# Fitting a nanobody to a MerR-type protein

How do you grip a surface where oily side chains sit among charged ones? Burying the first pays off, but burying the second costs energy unless a partner replaces the lost water. That is the problem posed by this site on a bacterial HTH MerR-type domain-containing protein.

Target sequence: MAPNLTHRWAFIMKTTSEVVNEVGIPRQKLYYLEQKAFVKPETERRGEKTFRFYPDREVEKIRAIWKYLRQGFRYRAAYERALEELKQPRLL

Starting nanobody: QVQLQESGGGLVAAGGSLRLSCAASGNTSSRLPMGWYRQAPGKERELVASITSQGYTMYADSVKGRFTISRDNAKNTVYLAMASLKPEDTAVYYCAAFRFVRIGSGTFARDDDAYWGQGTQVTVSS

The two are predicted to dock like this:
Amino acid sequence: MAPNLTHRWAFIMKTTSEVVNEVGIPRQKLYYLEQKAFVKPETERRGEKTFRFYPDREVEKIRAIWKYLRQGFRYRAAYERALEELKQPRLL
Amino acid sequence: QVQLQESGGGLVAAGGSLRLSCAASGNTSSRLPMGWYRQAPGKERELVASITSQGYTMYADSVKGRFTISRDNAKNTVYLAMASLKPEDTAVYYCAAFRFVRIGSGTFARDDDAYWGQGTQVTVSS
């Protein structure tokens, strides 16, 4: 059995608030990216609330999308440019 | 409440391949990040590979390019495809399912609710 792994971690995650503060993307735009399935956080439901967690690779994708949105690209174009910049394979 | 059952271990010659499976059952309403750990006799348990519910993966440096983790969320099953096996890969392999725990700024770590399988032996002969 594997009783003691409290000092081991499999993933480093950021919360929605941390992503908003670190990247500078407005929270509502981040939620819109999720609605469009351009961004896919890990989720954990606690009671009535759902908490979102973003691994580093997803944060880098959000950062790239936001960069292109600020340059005036529409959402889908910003997303496609972000994927190309990062050469990030689809996660499905 | 979540039970994990590993399968697919066994004896294999060096250079060979095996595929481990880990089926989750019980209360699987939340799809948890999962991973594989291994422990050789006299050594500390080490993370081999892990995968989130959305498919992000991480690998130990010692297995990169040789091992592939994948999951089938519809079957609540995680797989570890092991290729180019070496005698040093000999170990008991454990499946684990994790919940998110905040330690410091965004650190994911095992919490007290982590679930573990019983382990499956992989032996690589030279």

Nothing here is measured: all structures and binding effects are computational predictions. Numbering runs sequentially along each chain. Swaps are always in the nanobody, and each mutant is compared with the parent sequence, the best design so far.

## CDR3 along the target's early residues

What does Phe108→Tyr do to binding? Prediction: it strengthens binding, and this mutant becomes the parent sequence. Phe108 makes a backbone hydrogen bond with target Phe11, whereas Tyr108 packs against target Trp9 and Ile12. The ring seems to find a useful hydrophobic resting place, though the contacts reveal no role for its hydroxyl.

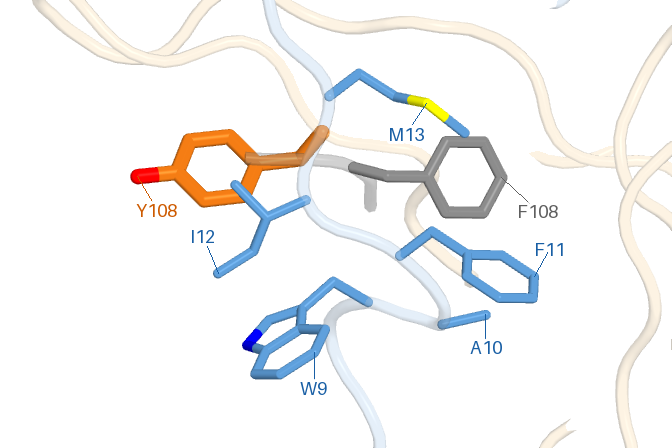
Phe108→Tyr near target Trp9 and Ile12, with the old side chain gray, the new one orange and target residues blue. Each close-up shows one of several predicted models, with close polar atoms joined by dashes; a bond that most other predictions lack is treated as absent in the text.

If the binder carried Arg102→Gln + Asp111→Leu, would binding get stronger? Prediction: no, it would weaken. Gln102 only grazes target Thr15 and Glu18, and Leu111 keeps the aspartate's contacts with target His7 and Arg8. But the pose shifts: CDR2 gains hydrogen bonds to target Glu42, while CDR1 loses its bonds to target Thr43 and Arg45, possibly a poor trade.

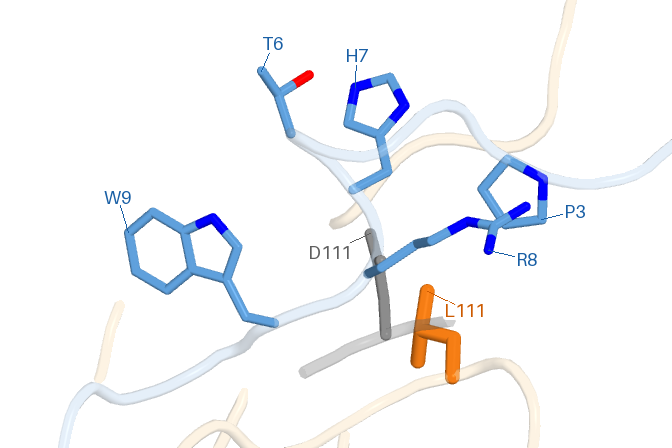
Asp111→Leu beside target His7 and Arg8.

What does Ser105→Ala + Thr107→Leu do to affinity? Prediction: it drops sharply, with no reliable binding pose. Ser105 only brushes target Glu18, but Thr107 bonds backbone to backbone with target Met13 and packs against it and target Phe53. Threonine's branched shape suits an extended backbone, which may matter here.

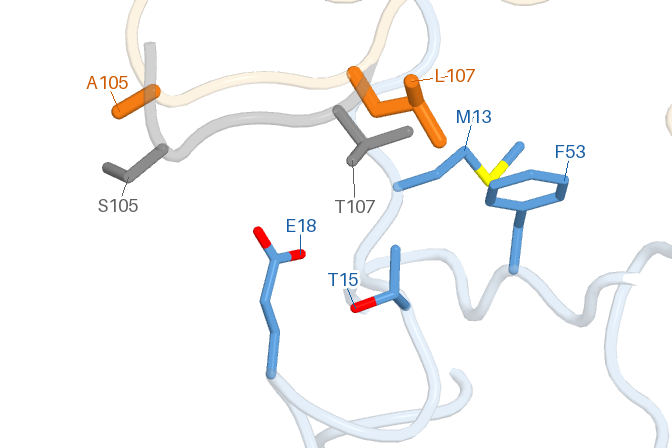
Ser105→Ala + Thr107→Leu near target Met13, Glu18 and Phe53.

Should Arg102→Glu + Thr107→Met go into affinity maturation? Prediction: no, the pair seems to undermine binding badly, and the model cannot place it confidently. Thr107 is again replaced, and Arg102, which skims target Thr15, becomes an acid near target Glu18. Repulsion or a disturbed fit at target Met13 could be responsible.

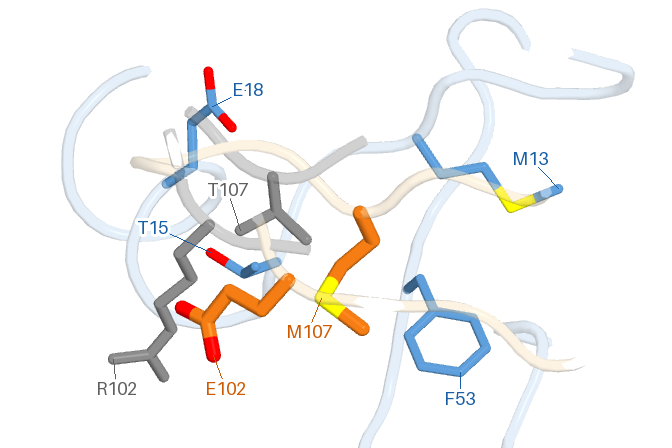
Arg102→Glu + Thr107→Met near target Met13, Thr15 and Glu18.

## The loops around the target's middle strands

Is binding gained or reduced with Thr52→Ser + Tyr56→Lys? Prediction: greatly reduced, with no dependable pose. In CDR2, Thr52 packs against target Phe11, Glu42 and Pro55, while Tyr56 lies across target Pro55, Arg57 and Glu58 and hydrogen-bonds to that glutamate. Losing a methyl group and a ring together probably removes too much packing surface.

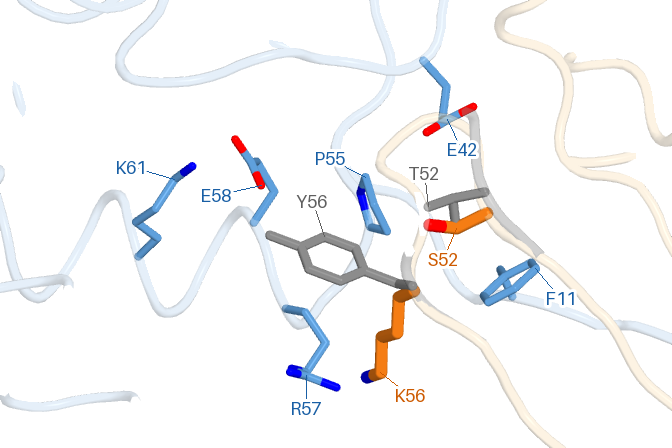
Thr52→Ser + Tyr56→Lys, laid onto the parent's pose, near target Phe11, Pro55 and Glu58.

What does Arg31→Lys do to binding? Prediction: it weakens binding. In CDR1, Arg31 hydrogen-bonds to the backbone of target Pro41 and uses its own backbone to hold target Thr43. Lys31 keeps only a faint touch on that threonine. Positive charge is apparently not enough; arginine's branched tip offers more hydrogen-bonding options.

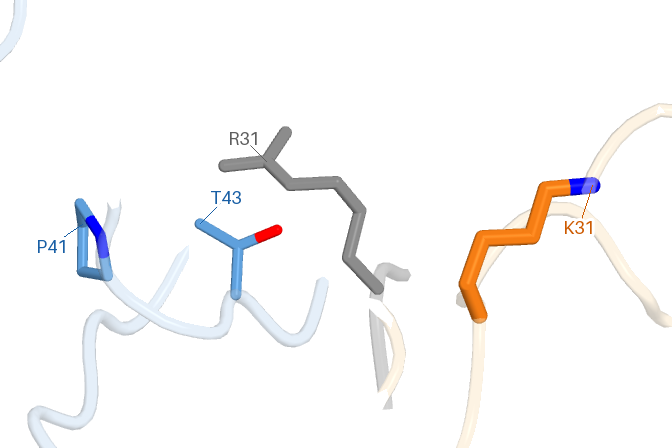
Arg31→Lys beside target Pro41 and Thr43.

Would Phe100→Tyr + Arg110→Phe make binding stronger? Prediction: no, it would weaken, and the pose becomes uncertain. In CDR3, Phe100 nestles among target Met13, Glu42, Glu44 and Phe53, where a hydroxyl may not fit. Arg110 packs on target Arg8 and Trp9; removing its like charge beside that arginine brings no net benefit in this pair.

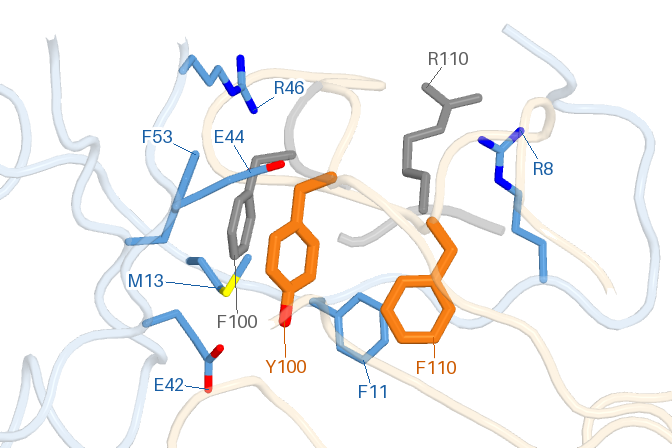
Phe100→Tyr + Arg110→Phe near target Arg8, Met13 and Phe53.

What does Arg31→His + Ser53→Asn do to affinity? Prediction: it lowers it. His31 keeps the bonds to target Thr43 but loses target Pro41. Asn53 picks up that proline's backbone, yet gives up serine's side-chain hydrogen bond to target Glu42. A small hydroxyl may suit this carboxylate better, though the two effects cannot be separated.

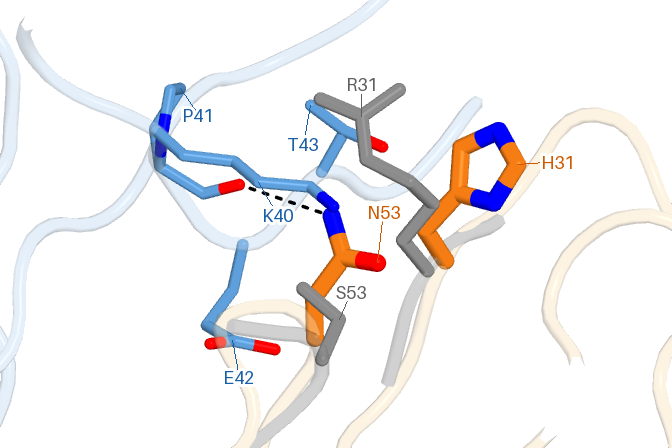
Arg31→His + Ser53→Asn along target Pro41, Glu42 and Thr43.

Should Gln54→Phe + Asp111→Lys go into affinity maturation? Prediction: no, binding appears to suffer, and no convincing pose emerges. Gln54 packs on target Lys40 and hydrogen-bonds to its backbone, a bond phenylalanine's side chain cannot make. Lys111 also puts a positive charge where aspartate rests against target Arg8.

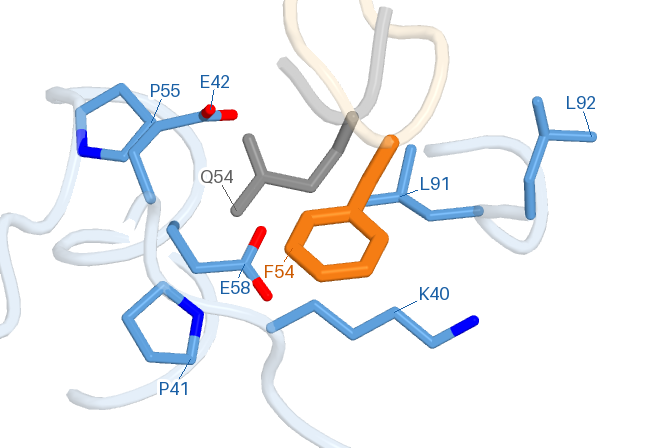
Gln54→Phe near target Lys40 and Glu58.

Is binding gained or reduced with Leu32→Arg + Gln54→Asn? Prediction: gained, by a wide margin, and this becomes the parent sequence. Leu32 merely packs on target Glu44; Arg32 forms a salt bridge with it, as nanobody Arg99 loses its own. The shorter Asn54 keeps glutamine's contacts with target Lys40 and adds a hydrogen bond to target Glu58. Nanobody Arg31 also gains a salt bridge to target Glu34. Better pairing of these acids plausibly outweighs some packing lost elsewhere.

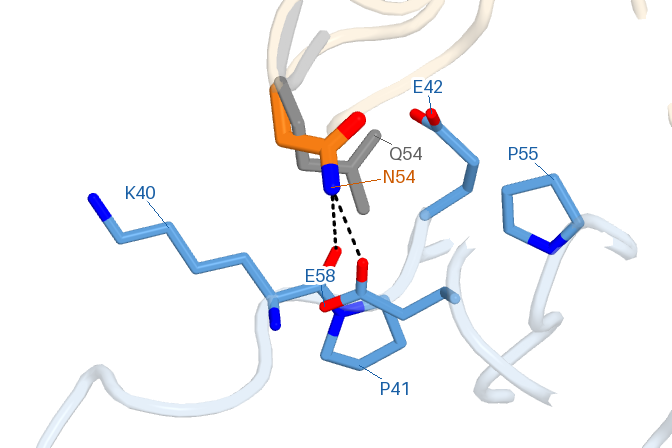
Gln54→Asn near target Lys40 and Glu58.

What does Phe100→Trp do to binding? Prediction: it weakens binding severely, leaving no trustworthy pose. Phenylalanine's niche among target Met13, Glu42, Glu44 and Phe53 seems too tight for a double ring. That would fit the earlier tyrosine result too, but here the swap acts alone.

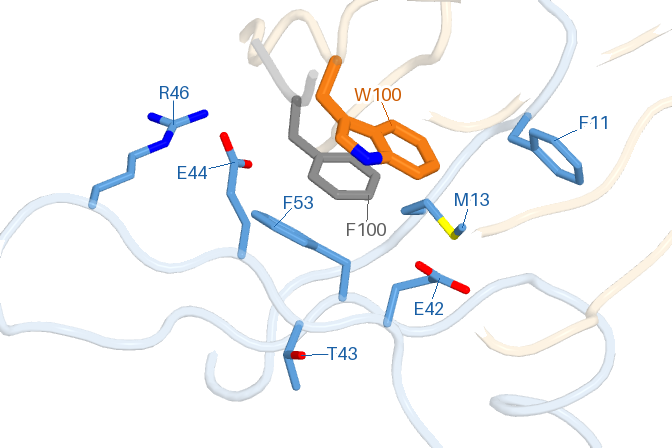
Phe100→Trp among target Met13, Glu42, Glu44 and Phe53.

If the binder carried Arg32→Leu + Asp111→Ser, would binding get stronger? Prediction: no, it would be much weaker. The salt bridge to target Glu44 reverts to simple packing, while Ser111 makes a backbone bond with target Arg8 in place of aspartate's packing. This supports the value of Arg32, although the second swap prevents a clean test.

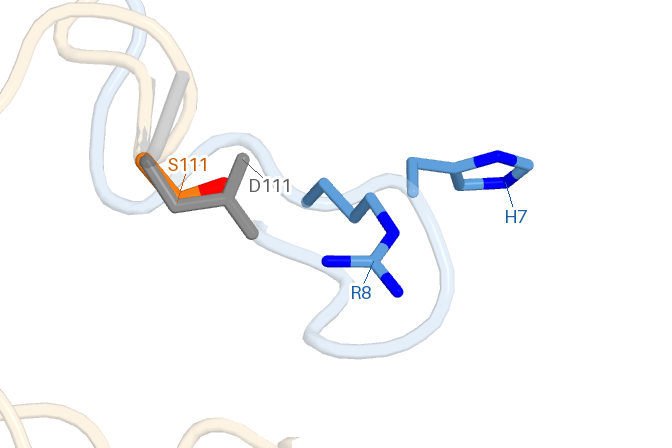
Asp111→Ser beside target His7 and Arg8.

What does Tyr56→Phe + Arg99→Gln do to affinity? Prediction: it falls steeply. Neither residue at position 99 has a steady target contact. Phe56, lacking the hydroxyl, loses the bond to target Glu58 and packs only on target Arg57. Nanobody Asn54 also loses its bond to target Lys40, which Arg31 now approaches with a like charge. The hydroxyl may anchor the loop, but an indirect role for Arg99 remains possible.

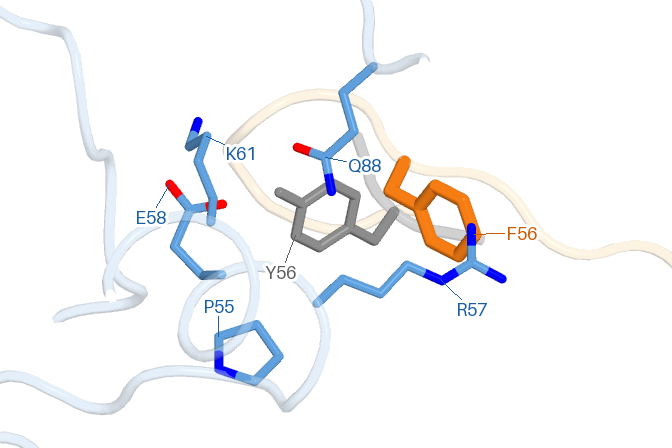
Tyr56→Phe near target Pro55, Arg57 and Glu58.

## CDR3 and the other loops across the site

Should Arg110→Gly + Asp112→Leu go into affinity maturation? Prediction: yes, the pair seems to boost binding, and it joins the parent sequence. Gly110, like the arginine, only grazes the target, and Leu112 gives up a salt bridge to target Arg8. Those contacts do not explain the gain. Perhaps glycine lets the loop resettle: nanobody Tyr108 now reaches target Ala2 and framework Leu47 reaches target Ala10, though Ala109 stops packing on target Phe11.

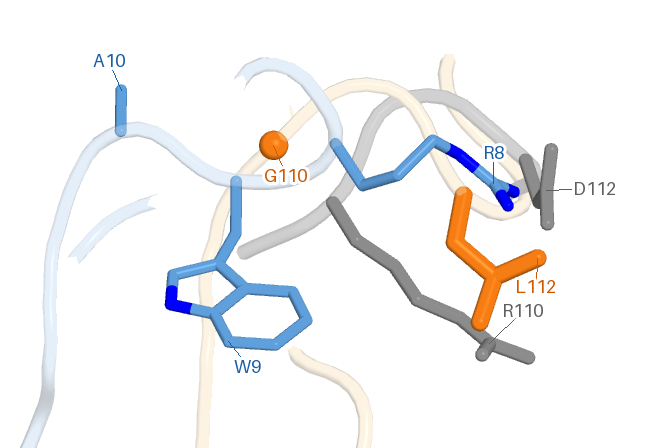
Arg110→Gly + Asp112→Leu near target Arg8, Trp9 and Ala10.

Is binding gained or reduced with Arg31→His + Thr107→Tyr? Prediction: reduced. His31 still holds target Thr43 but forfeits the salt bridge to target Glu34 and the bond to target Pro41. CDR2 also loses contact with target Leu91 and Leu92. Tyr107 keeps threonine's contacts and adds target Thr15, so bulk alone is unlikely to explain the earlier losses involving position 107.

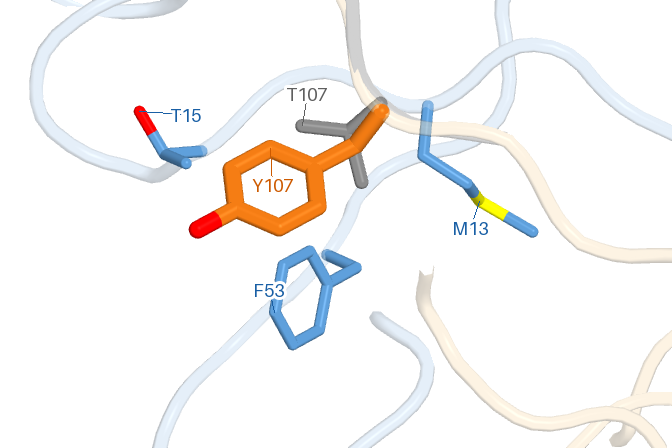
Thr107→Tyr near target Met13, Thr15 and Phe53.

What does Ala109→Leu do to binding? Prediction: it weakens binding. Leucine preserves alanine's backbone bonds to target Ala10 and Phe11 and adds packing on target Phe11 and Met13, while nanobody Tyr56 gains a bond to target Gln88. The contacts offer no explanation for the loss; crowding is one possibility.

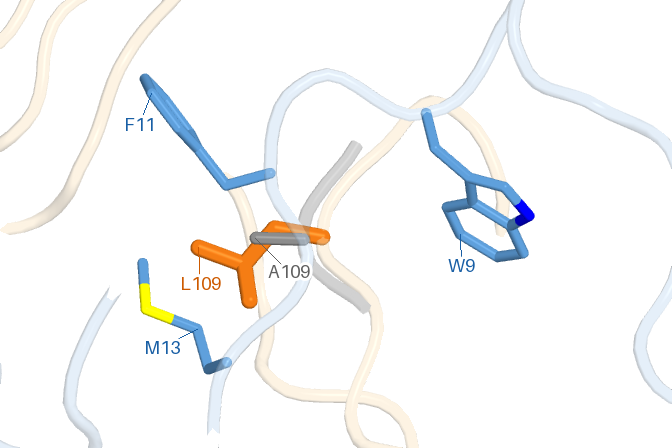
Ala109→Leu beside target Phe11 and Met13.

Would Pro33→Arg + Asn54→Lys make binding stronger? Prediction: no, it would weaken greatly, with no credible pose. Pro33 packs on target Phe11 and Glu42, and Asn54 ties together target Lys40, Glu58, Leu91 and Leu92. Long cations may fit poorly in both places despite the nearby acids, and Lys54 could repel target Lys40.

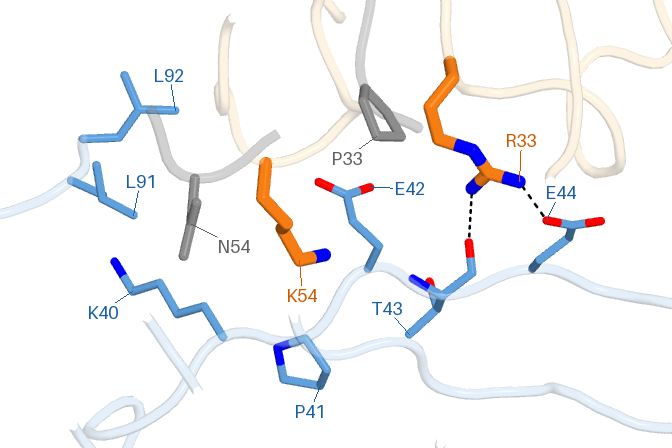
Pro33→Arg + Asn54→Lys near target Lys40, Glu42 and Leu92.

## What this target wants

The best design carries Leu32→Arg + Gln54→Asn + Phe108→Tyr + Arg110→Gly + Asp112→Leu. It has a confidently modelled interface and is predicted to bind far better than the starting nanobody.

Final sequence: QVQLQESGGGLVAAGGSLRLSCAASGNTSSRRPMGWYRQAPGKERELVASITSNGYTMYADSVKGRFTISRDNAKNTVYLAMASLKPEDTAVYYCAAFRFVRIGSGTYAGDLDAYWGQGTQVTVSS

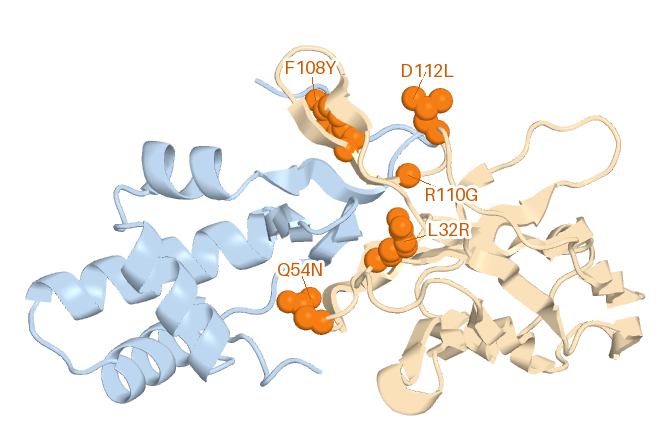
The final complex, with the target pale blue, the nanobody pale orange and side chains that differ from the start as orange spheres.

The predictions favor well-placed partners for the target's glutamates: nanobody Arg31 for Glu34, Arg32 for Glu44, Ser53 for Glu42, and Asn54 and Tyr56 for Glu58. Along the target stretch from Arg8 to Met13, they favor a CDR3 that pairs backbone to backbone through Thr107, Ala109 and Asp111, with Tyr108 and Phe100 supplying aromatic packing. Glycine at 110 and leucine at 112 are favored as a pair.

The clearest things to avoid, each tested alone, are lysine at nanobody position 31, tryptophan at 100 and leucine at 109. Paired swaps also argue against removing the hydroxyl at 56 or placing long cations at 33 and 54. In these predictions, precise hydrogen bonding and snug packing serve better than simply adding charge or bulk.